# Nanobody design against RimP

The target is ribosome maturation factor RimP from Spirochaetota.

Target sequence: MNNPAVKEQVLEIVQEVARDQGYMIYEAKMLPRGPNTRIIIKLDSLKSISLSDCEAFTKEFTVRLDASGVLPNYSTEVSSPGINREVRSIDEFRRFQGSPVKAVFHEEQGAHIFFKGRIDSVEGDTIILKDEREALAVEFRAIKSAHLEF

Starting nanobody, numbered sequentially along its chain: QVQLQESGGGLVQAGGSLRLSCAASGRTSKKMPFGWFRQAPGKEREFVAAVLGSGGSTYYADSVKGRFTISRDNAKNTVFLQMNSLKPEDTAVYYCAGARPVVRLSSSSYYQYWGKGTQVTVSS

Folding the sequences together gives this model.
Amino acid sequence: MNNPAVKEQVLEIVQEVARDQGYMIYEAKMLPRGPNTRIIIKLDSLKSISLSDCEAFTKEFTVRLDASGVLPNYSTEVSSPGINREVRSIDEFRRFQGSPVKAVFHEEQGAHIFFKGRIDSVEGDTIILKDEREALAVEFRAIKSAHLEF
Amino acid sequence: QVQLQESGGGLVQAGGSLRLSCAASGRTSKKMPFGWFRQAPGKEREFVAAVLGSGGSTYYADSVKGRFTISRDNAKNTVFLQMNSLKPEDTAVYYCAGARPVVRLSSSSYYQYWGKGTQVTVSS
Repeated sequence: MNNPAVKEQVLEIVQEVARDQGYMIYEAKMLPRGPNTRIIIKLDSLKSISLSDCEAFTKEFTVRLDASGVLPNYSTEVSSPGINREVRSIDEFRRFQGSPVKAVFHEEQGAHIFFKGRIDSVEGDTIILKDEREALAVEFRAIKSAHLEF
Repeated sequence: QVQLQESGGGLVQAGGSLRLSCAASGRTSKKMPFGWFRQAPGKEREFVAAVLGSGGSTYYADSVKGRFTISRDNAKNTVFLQMNSLKPEDTAVYYCAGARPVVRLSSSSYYQYWGKGTQVTVSS
């Protein structure tokens, strides 16, 4: 049983711990589970996130959440989407500017275009990618898939 | 299905200015990048400038940066190249080009649509 005020307070604590430990939040949600609330947090970072990093996040989050008193019964699951995560939206392309990426473009003209390089910038719906030679301008809707590649 | 027509070329003395226009018609889009390329006699076609869709980001070859300005008017489906401080080495046929949805901005082989070109001659 989660009202909007409680959810907002819990998510604020998630964001505080993330900022303090140098993470962004890939996903955070609260699910009712009988008398308990299941809190699912996926951390995001340009660096690898280890199991011990997730454990350290969990410990600090639990301390702050318990101190707040807003949620008497809960369980947590803290994980990461992995190092070669999919880039799923224009906002994620903007967030990960500068990162190495591999991308596949739609093959409307027969040949399948594969790109490996870096995310340079985002303008509206256009993604600018760069390799060692030059810039490539791609409409977001033309991207079939893209993954960070470290 | 996109037709491009350049205008505004001519003869100008070094240090002068010209403004090229490129009228686009057919199945255009405000998201479509446009570029200007030029080709001097006996030389390969080279990149001059590109402008992205409605956001308007611009890209320039080093040889024209600071002297040339590319712009677009989406309401009129027109792309412009303002050329200032012209030099004899700017003498060439200038081509307007367009492509979508994937284009290497400085590579002519990625552009699908081309105008017929307009001659620019810069005398000393």

All structures and outcomes here are computed, so experiments might show something different.

1. Binder Tyr59 and Tyr110 graze target Ile128 and Leu136, respectively. Does Tyr59→Val + Tyr110→Arg raise, lower or preserve binding? It lowers predicted binding. The variant has no reliable pose, and neither change can be blamed alone.

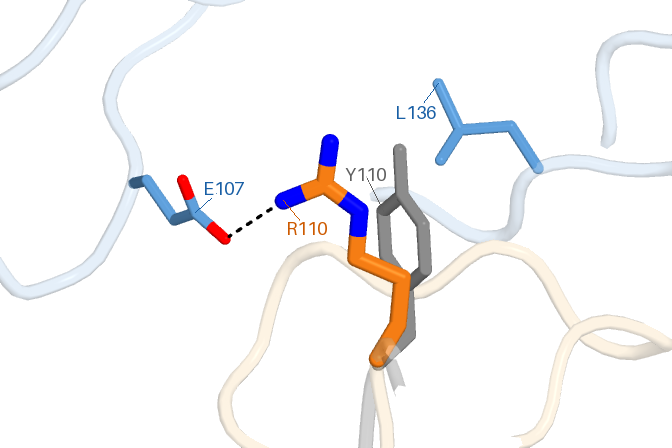
Tyr110→Arg near target Glu107 and Leu136, with the old side chain gray, the new one orange and the target's residues blue. Throughout, dashed lines are the polar contacts of just the one model drawn; the text goes by what most predictions agree on, which may be fewer bonds.

2. Binder Gly56 brushes target Glu123, while Val103 shares a backbone hydrogen bond with target Ala137. Is it true that Gly56→Ala + Val103→Ile binds more poorly than the running best? Yes, according to the prediction. No dependable pose emerges to show whether either larger side chain causes crowding.

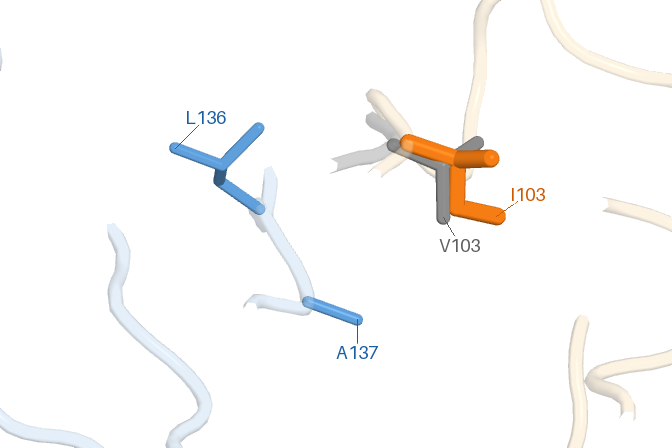
Val103→Ile beside target Leu136 and Ala137.

3. Binder Arg100 has no lasting target contact, and Leu105 rests against target Ala137. Could you say whether Arg100→Gln + Leu105→His is favourable? It is predicted to be neutral and is not kept. Gln100 hydrogen-bonds to target Glu139, while His105 meets target Glu134 and bonds to the Ala135 backbone. Contacts elsewhere come and go, so gains and losses may cancel.

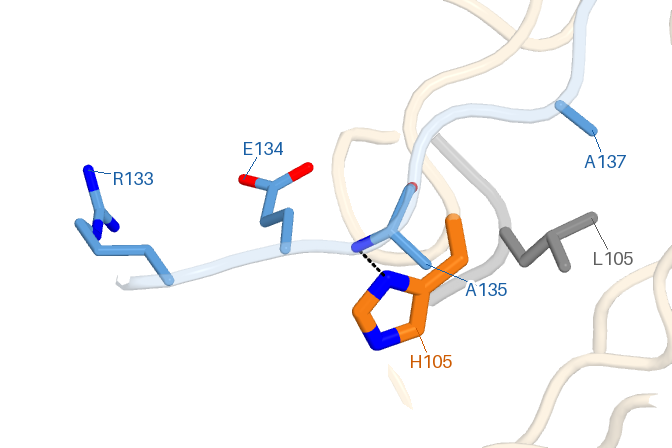
Leu105→His with target Arg133, Glu134, Ala135 and Ala137.

4. Does Arg100→Ile, at that same unengaged binder position, sacrifice binding strength? Yes, predicted strength falls, and the pose becomes uncertain. Since glutamine is tolerated here alongside His105, the position may prefer a flexible polar side chain to a branched hydrophobic one.

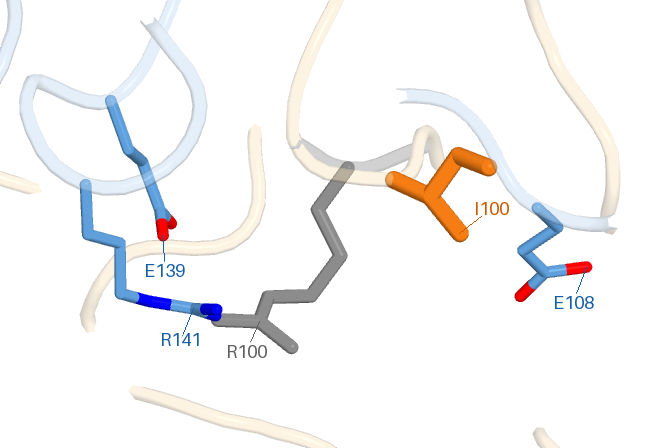
Arg100→Ile near target Glu108, Glu139 and Arg141.

5. In the binder's CDR2 loop, Gly53 has no steady partner and Gly55 skims target Glu123. Is Gly53→Asp + Gly55→Ala going to bind worse? Yes, it is expected to, and it cannot be placed reliably. The loop may need glycine's flexibility, or aspartate may repel the acidic Glu123.

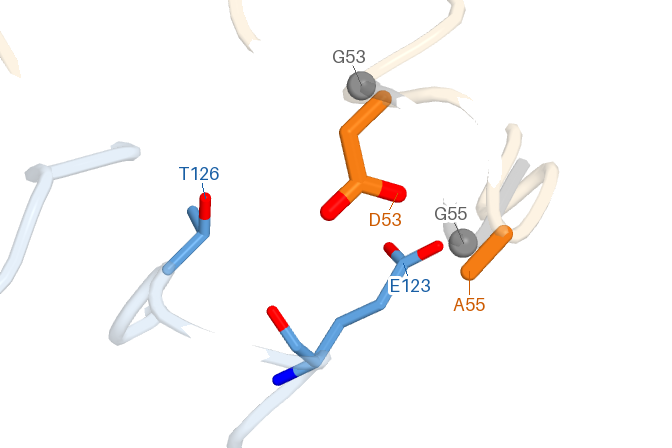
Gly53→Asp + Gly55→Ala, overlaid on the earlier pose, near target Glu123 and Thr126.

6. Gly53→Thr + Tyr110→Val replaces the same Gly53 and the binder tyrosine that grazes target Leu136. Does it raise, lower or preserve binding? It lowers computed binding, leaving no trustworthy pose to explain why. Both positions have changed only in pairs, so either could be responsible.

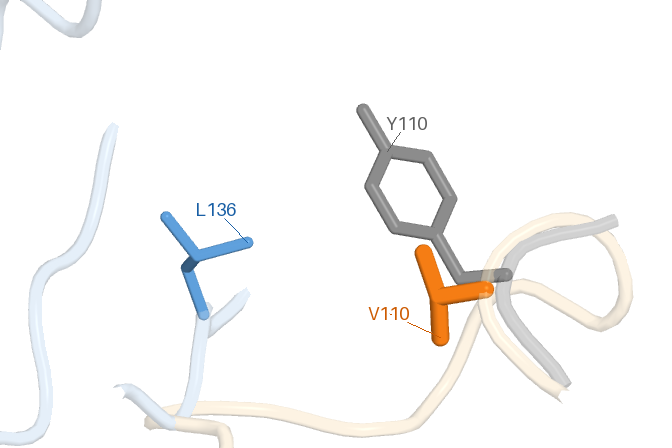
Tyr110→Val, overlaid on the earlier pose, beside target Leu136.

7. Would you call Tyr59→Leu favourable, given that the binder's tyrosine only brushes target Ile128? No, it is predicted to be unfavourable, and the starting design remains the running best. The new contacts are uncertain, but this single change suggests that tyrosine's ring or hydroxyl matters despite its light contact.

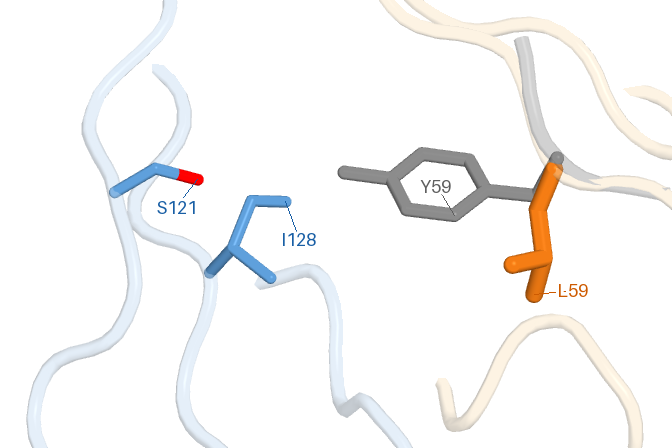
Tyr59→Leu, overlaid on the earlier pose, near target Ser121 and Ile128.

8. Binder Leu52 lightly touches target Glu123, Thr126, Ile128 and Ala137, while Val102 lies against target Phe105, Leu136 and Val138. Is a colleague right that Leu52→Ile + Val102→Pro binds more poorly? No, it is predicted to bind more strongly and becomes the running best. Ile52 settles against target Glu123 and Ile128, and Pro102 retains the Phe105 contact. Binder Ser57 and Tyr59 gain hydrogen bonds to target Ser121 and Asp120, respectively, although a backbone bond to target Glu139 and a salt bridge to Asp131 disappear. A closer CDR2 fit, a CDR3 stiffened by proline, or both may outweigh those losses.

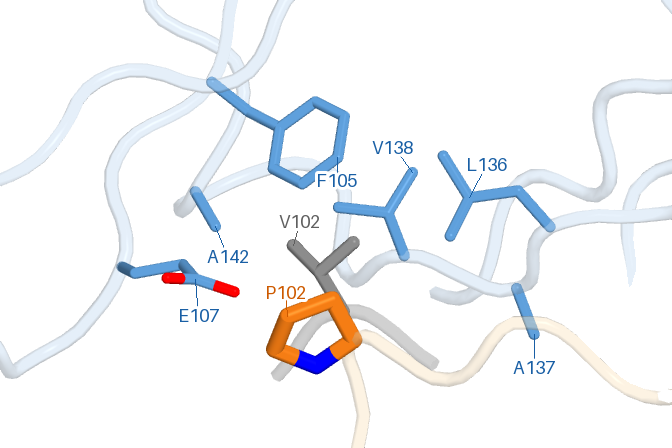
Val102→Pro among target residues including Phe105, Leu136 and Val138.

9. Binder Ser107 makes no consistent target contact. Does Ser107→Arg sacrifice binding strength? No, predicted strength improves, and the change is carried forward. Arg107 forms a salt bridge with target Glu134, probably helping because its long, positive side chain reaches a negative charge that serine leaves unused.

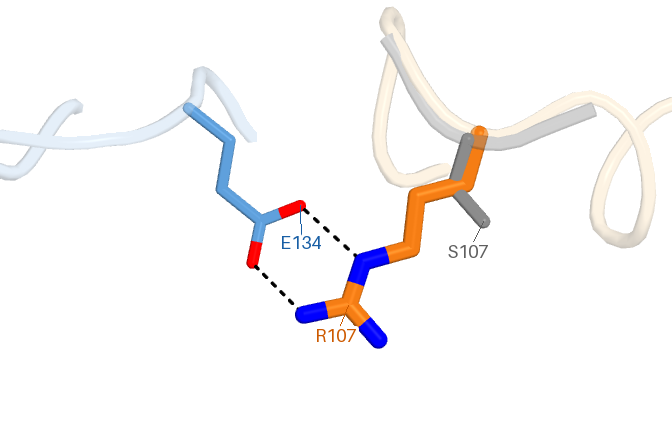
Ser107→Arg beside target Glu134.

10. Binder Tyr59 now hydrogen-bonds to target Asp120 and Ser121 and leans on Asp120, Ile128 and Ala135; binder Arg107 pairs with target Glu134. Is Tyr59→Phe + Arg107→Val going to bind worse? Yes, far worse in the prediction, so both changes are dropped. Phe59 lies against target Lys130 and Ala135 with no hydroxyl to offer, Val107 scarcely reaches Glu134, and CDR2 loses contacts with target Glu123. Removing polar anchors from two loops likely explains the decline, though their shares cannot be separated.

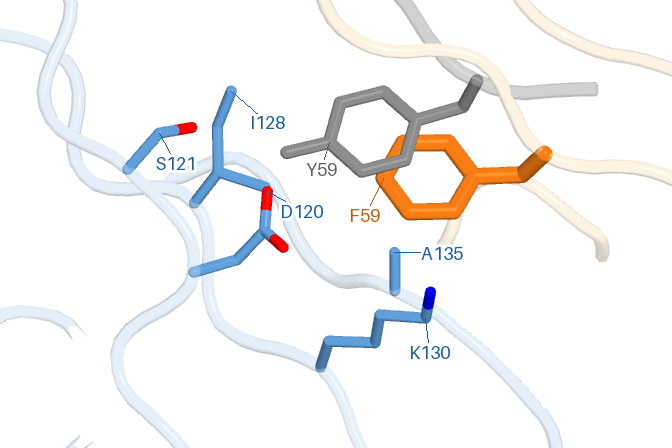
Tyr59→Phe with target Asp120, Ser121, Ile128, Lys130 and Ala135.

11. Binder Arg104 lies against target Glu134 in a salt bridge, while Ser106 just grazes that glutamate. Does Arg104→Leu + Ser106→Phe raise, lower or preserve binding? It raises predicted binding, giving a new running best. Leu104 nestles against target His112, Glu134 and Leu136, and Phe106 covers target Arg133, Glu134 and Ala135. Binder Tyr110 also gains a hydrogen bond to the backbone of target Gly110. With Arg107 still pairing with Glu134, broader packing may be worth more than a second salt bridge.

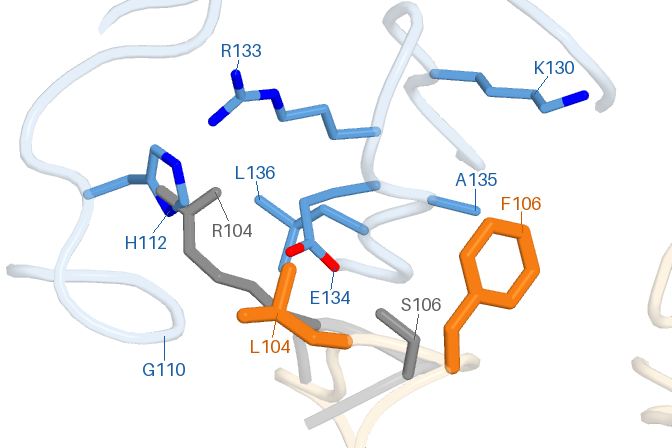
Arg104→Leu + Ser106→Phe among target residues including His112, Arg133, Glu134, Ala135 and Leu136.

12. Binder Ser54 skims target Glu123, and Leu105 rests on target Ala135, sharing a backbone hydrogen bond with it. Is it true that Ser54→Pro + Leu105→Phe binds more poorly than the running best? Yes, modelled binding is much poorer. Pro54 still only skims Glu123, while Phe105 keeps the backbone bond and adds target Ile128 and Ala137. However, the binder loses hydrogen bonds to target Ser121 and Gly110 and packing against Gln109, suggesting that the pair disturbs the wider fit.

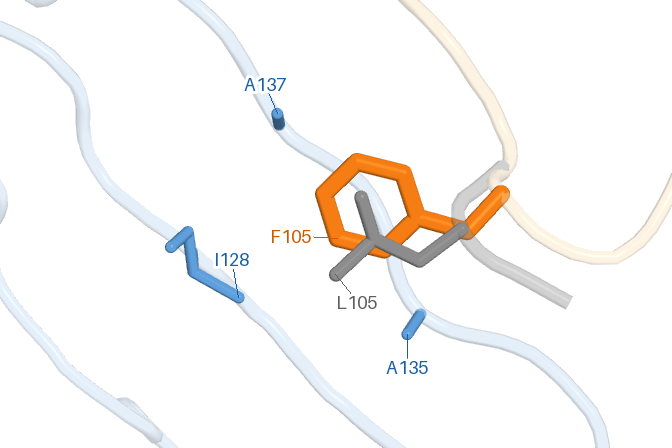
Leu105→Phe with target Ile128, Ala135 and Ala137.

13. Binder Lys31 forms a salt bridge with target Asp125, and Leu105 holds target Ala135. Could you say whether Lys31→Asn + Leu105→Phe is favourable? No, the computed effect is unfavourable. Asn31 only brushes target residues Glu123 through Thr126. Phe105 again spreads onto Ile128 and Ala137, while contacts with target Gln109, Ser121 and Glu123 drop away. The missing charge or the bulky ring could be responsible.

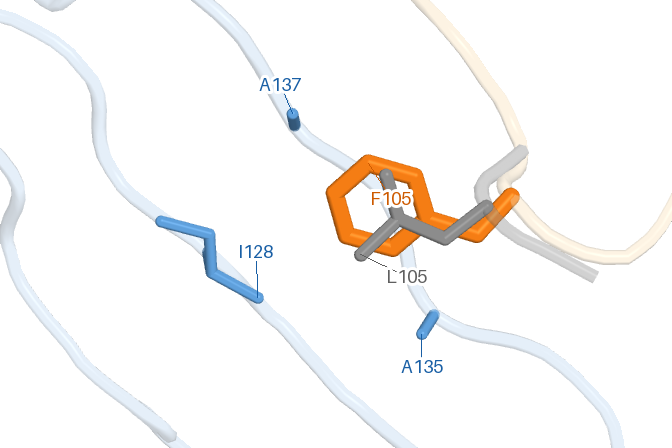
Leu105→Phe beside target Ile128, Ala135 and Ala137.

14. Binder Ser54 hardly meets target Glu123, whereas Phe106 covers target Arg133 through Ala135. Does Ser54→Ala + Phe106→Leu sacrifice binding strength? Yes, predicted strength drops, and the running best stands. Ala54 remains marginal, Leu106 merely grazes Arg133 and Ala135, and binder Tyr110 loses its bond to target Gly110. Losing the broad aromatic face is a plausible cause, although that change is not tested alone.

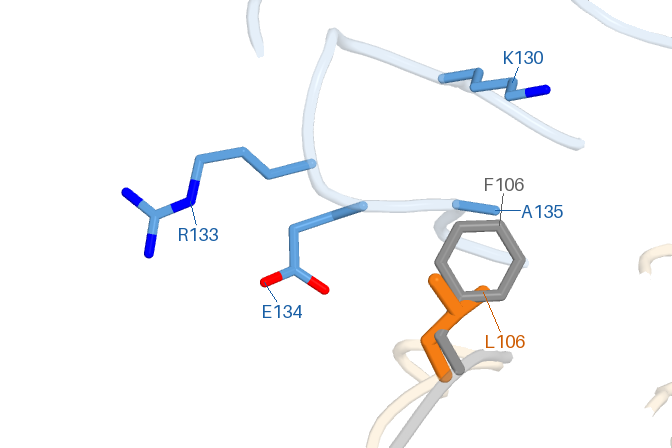
Phe106→Leu near target Lys130, Arg133, Glu134 and Ala135.

15. Is Leu105→Phe alone, replacing the binder leucine that rests on target Ala135, going to bind worse? Yes, it is predicted to be far worse. Phe105 keeps its hold on Ala135 and adds target Ala137, but binder Pro102 and Tyr110 lose their contacts with target Gln109 and Gly110. The ring probably shifts CDR3, which fits the loss of Gln109 packing in every Phe105 variant. The contacts do not explain why the decline is smaller alongside Asn31.

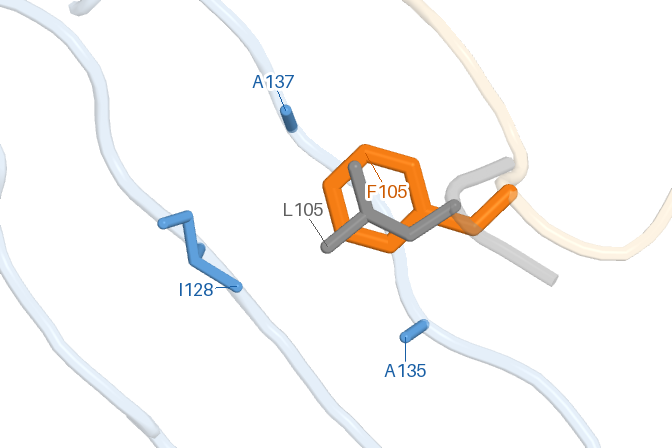
Leu105→Phe near target Ile128, Ala135 and Ala137.

The best design comes from round 11 and is predicted to bind far better than the start. It carries Leu52→Ile + Val102→Pro + Arg104→Leu + Ser106→Phe + Ser107→Arg.

Final sequence: QVQLQESGGGLVQAGGSLRLSCAASGRTSKKMPFGWFRQAPGKEREFVAAVIGSGGSTYYADSVKGRFTISRDNAKNTVFLQMNSLKPEDTAVYYCAGARPPVLLFRSSYYQYWGKGTQVTVSS

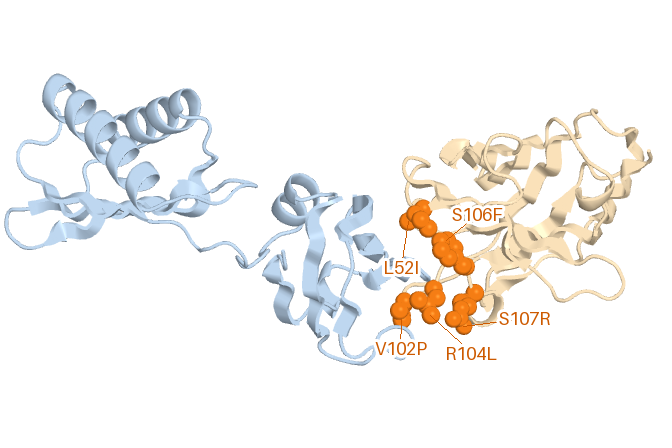
The final complex, with the target pale blue, the binder pale orange and the changed side chains as orange spheres.

Against RimP, the predictions favour a CDR3 that pairs with a target strand, through backbone hydrogen bonds from binder Val103 and Leu105 to target Ala137 and Ala135. Around this they favour nonpolar packing from binder Ile52 with Pro102, and Leu104 with aromatic Phe106, each supported as a pair. Long, positive Arg107 suits target Glu134. The other polar anchors are binder Lys31 opposite target Asp125, and the hydroxyl-bearing Ser57 and Tyr59 along target Asp120, Ser121 and Glu123.

The predictions most clearly disfavour phenylalanine at binder position 105, leucine at 59 and isoleucine at 100. Paired changes also caution against replacing the CDR2 glycines or Tyr110, or shrinking Phe106. Extra contacts at one position appear useful only when the rest of the interface can accommodate them.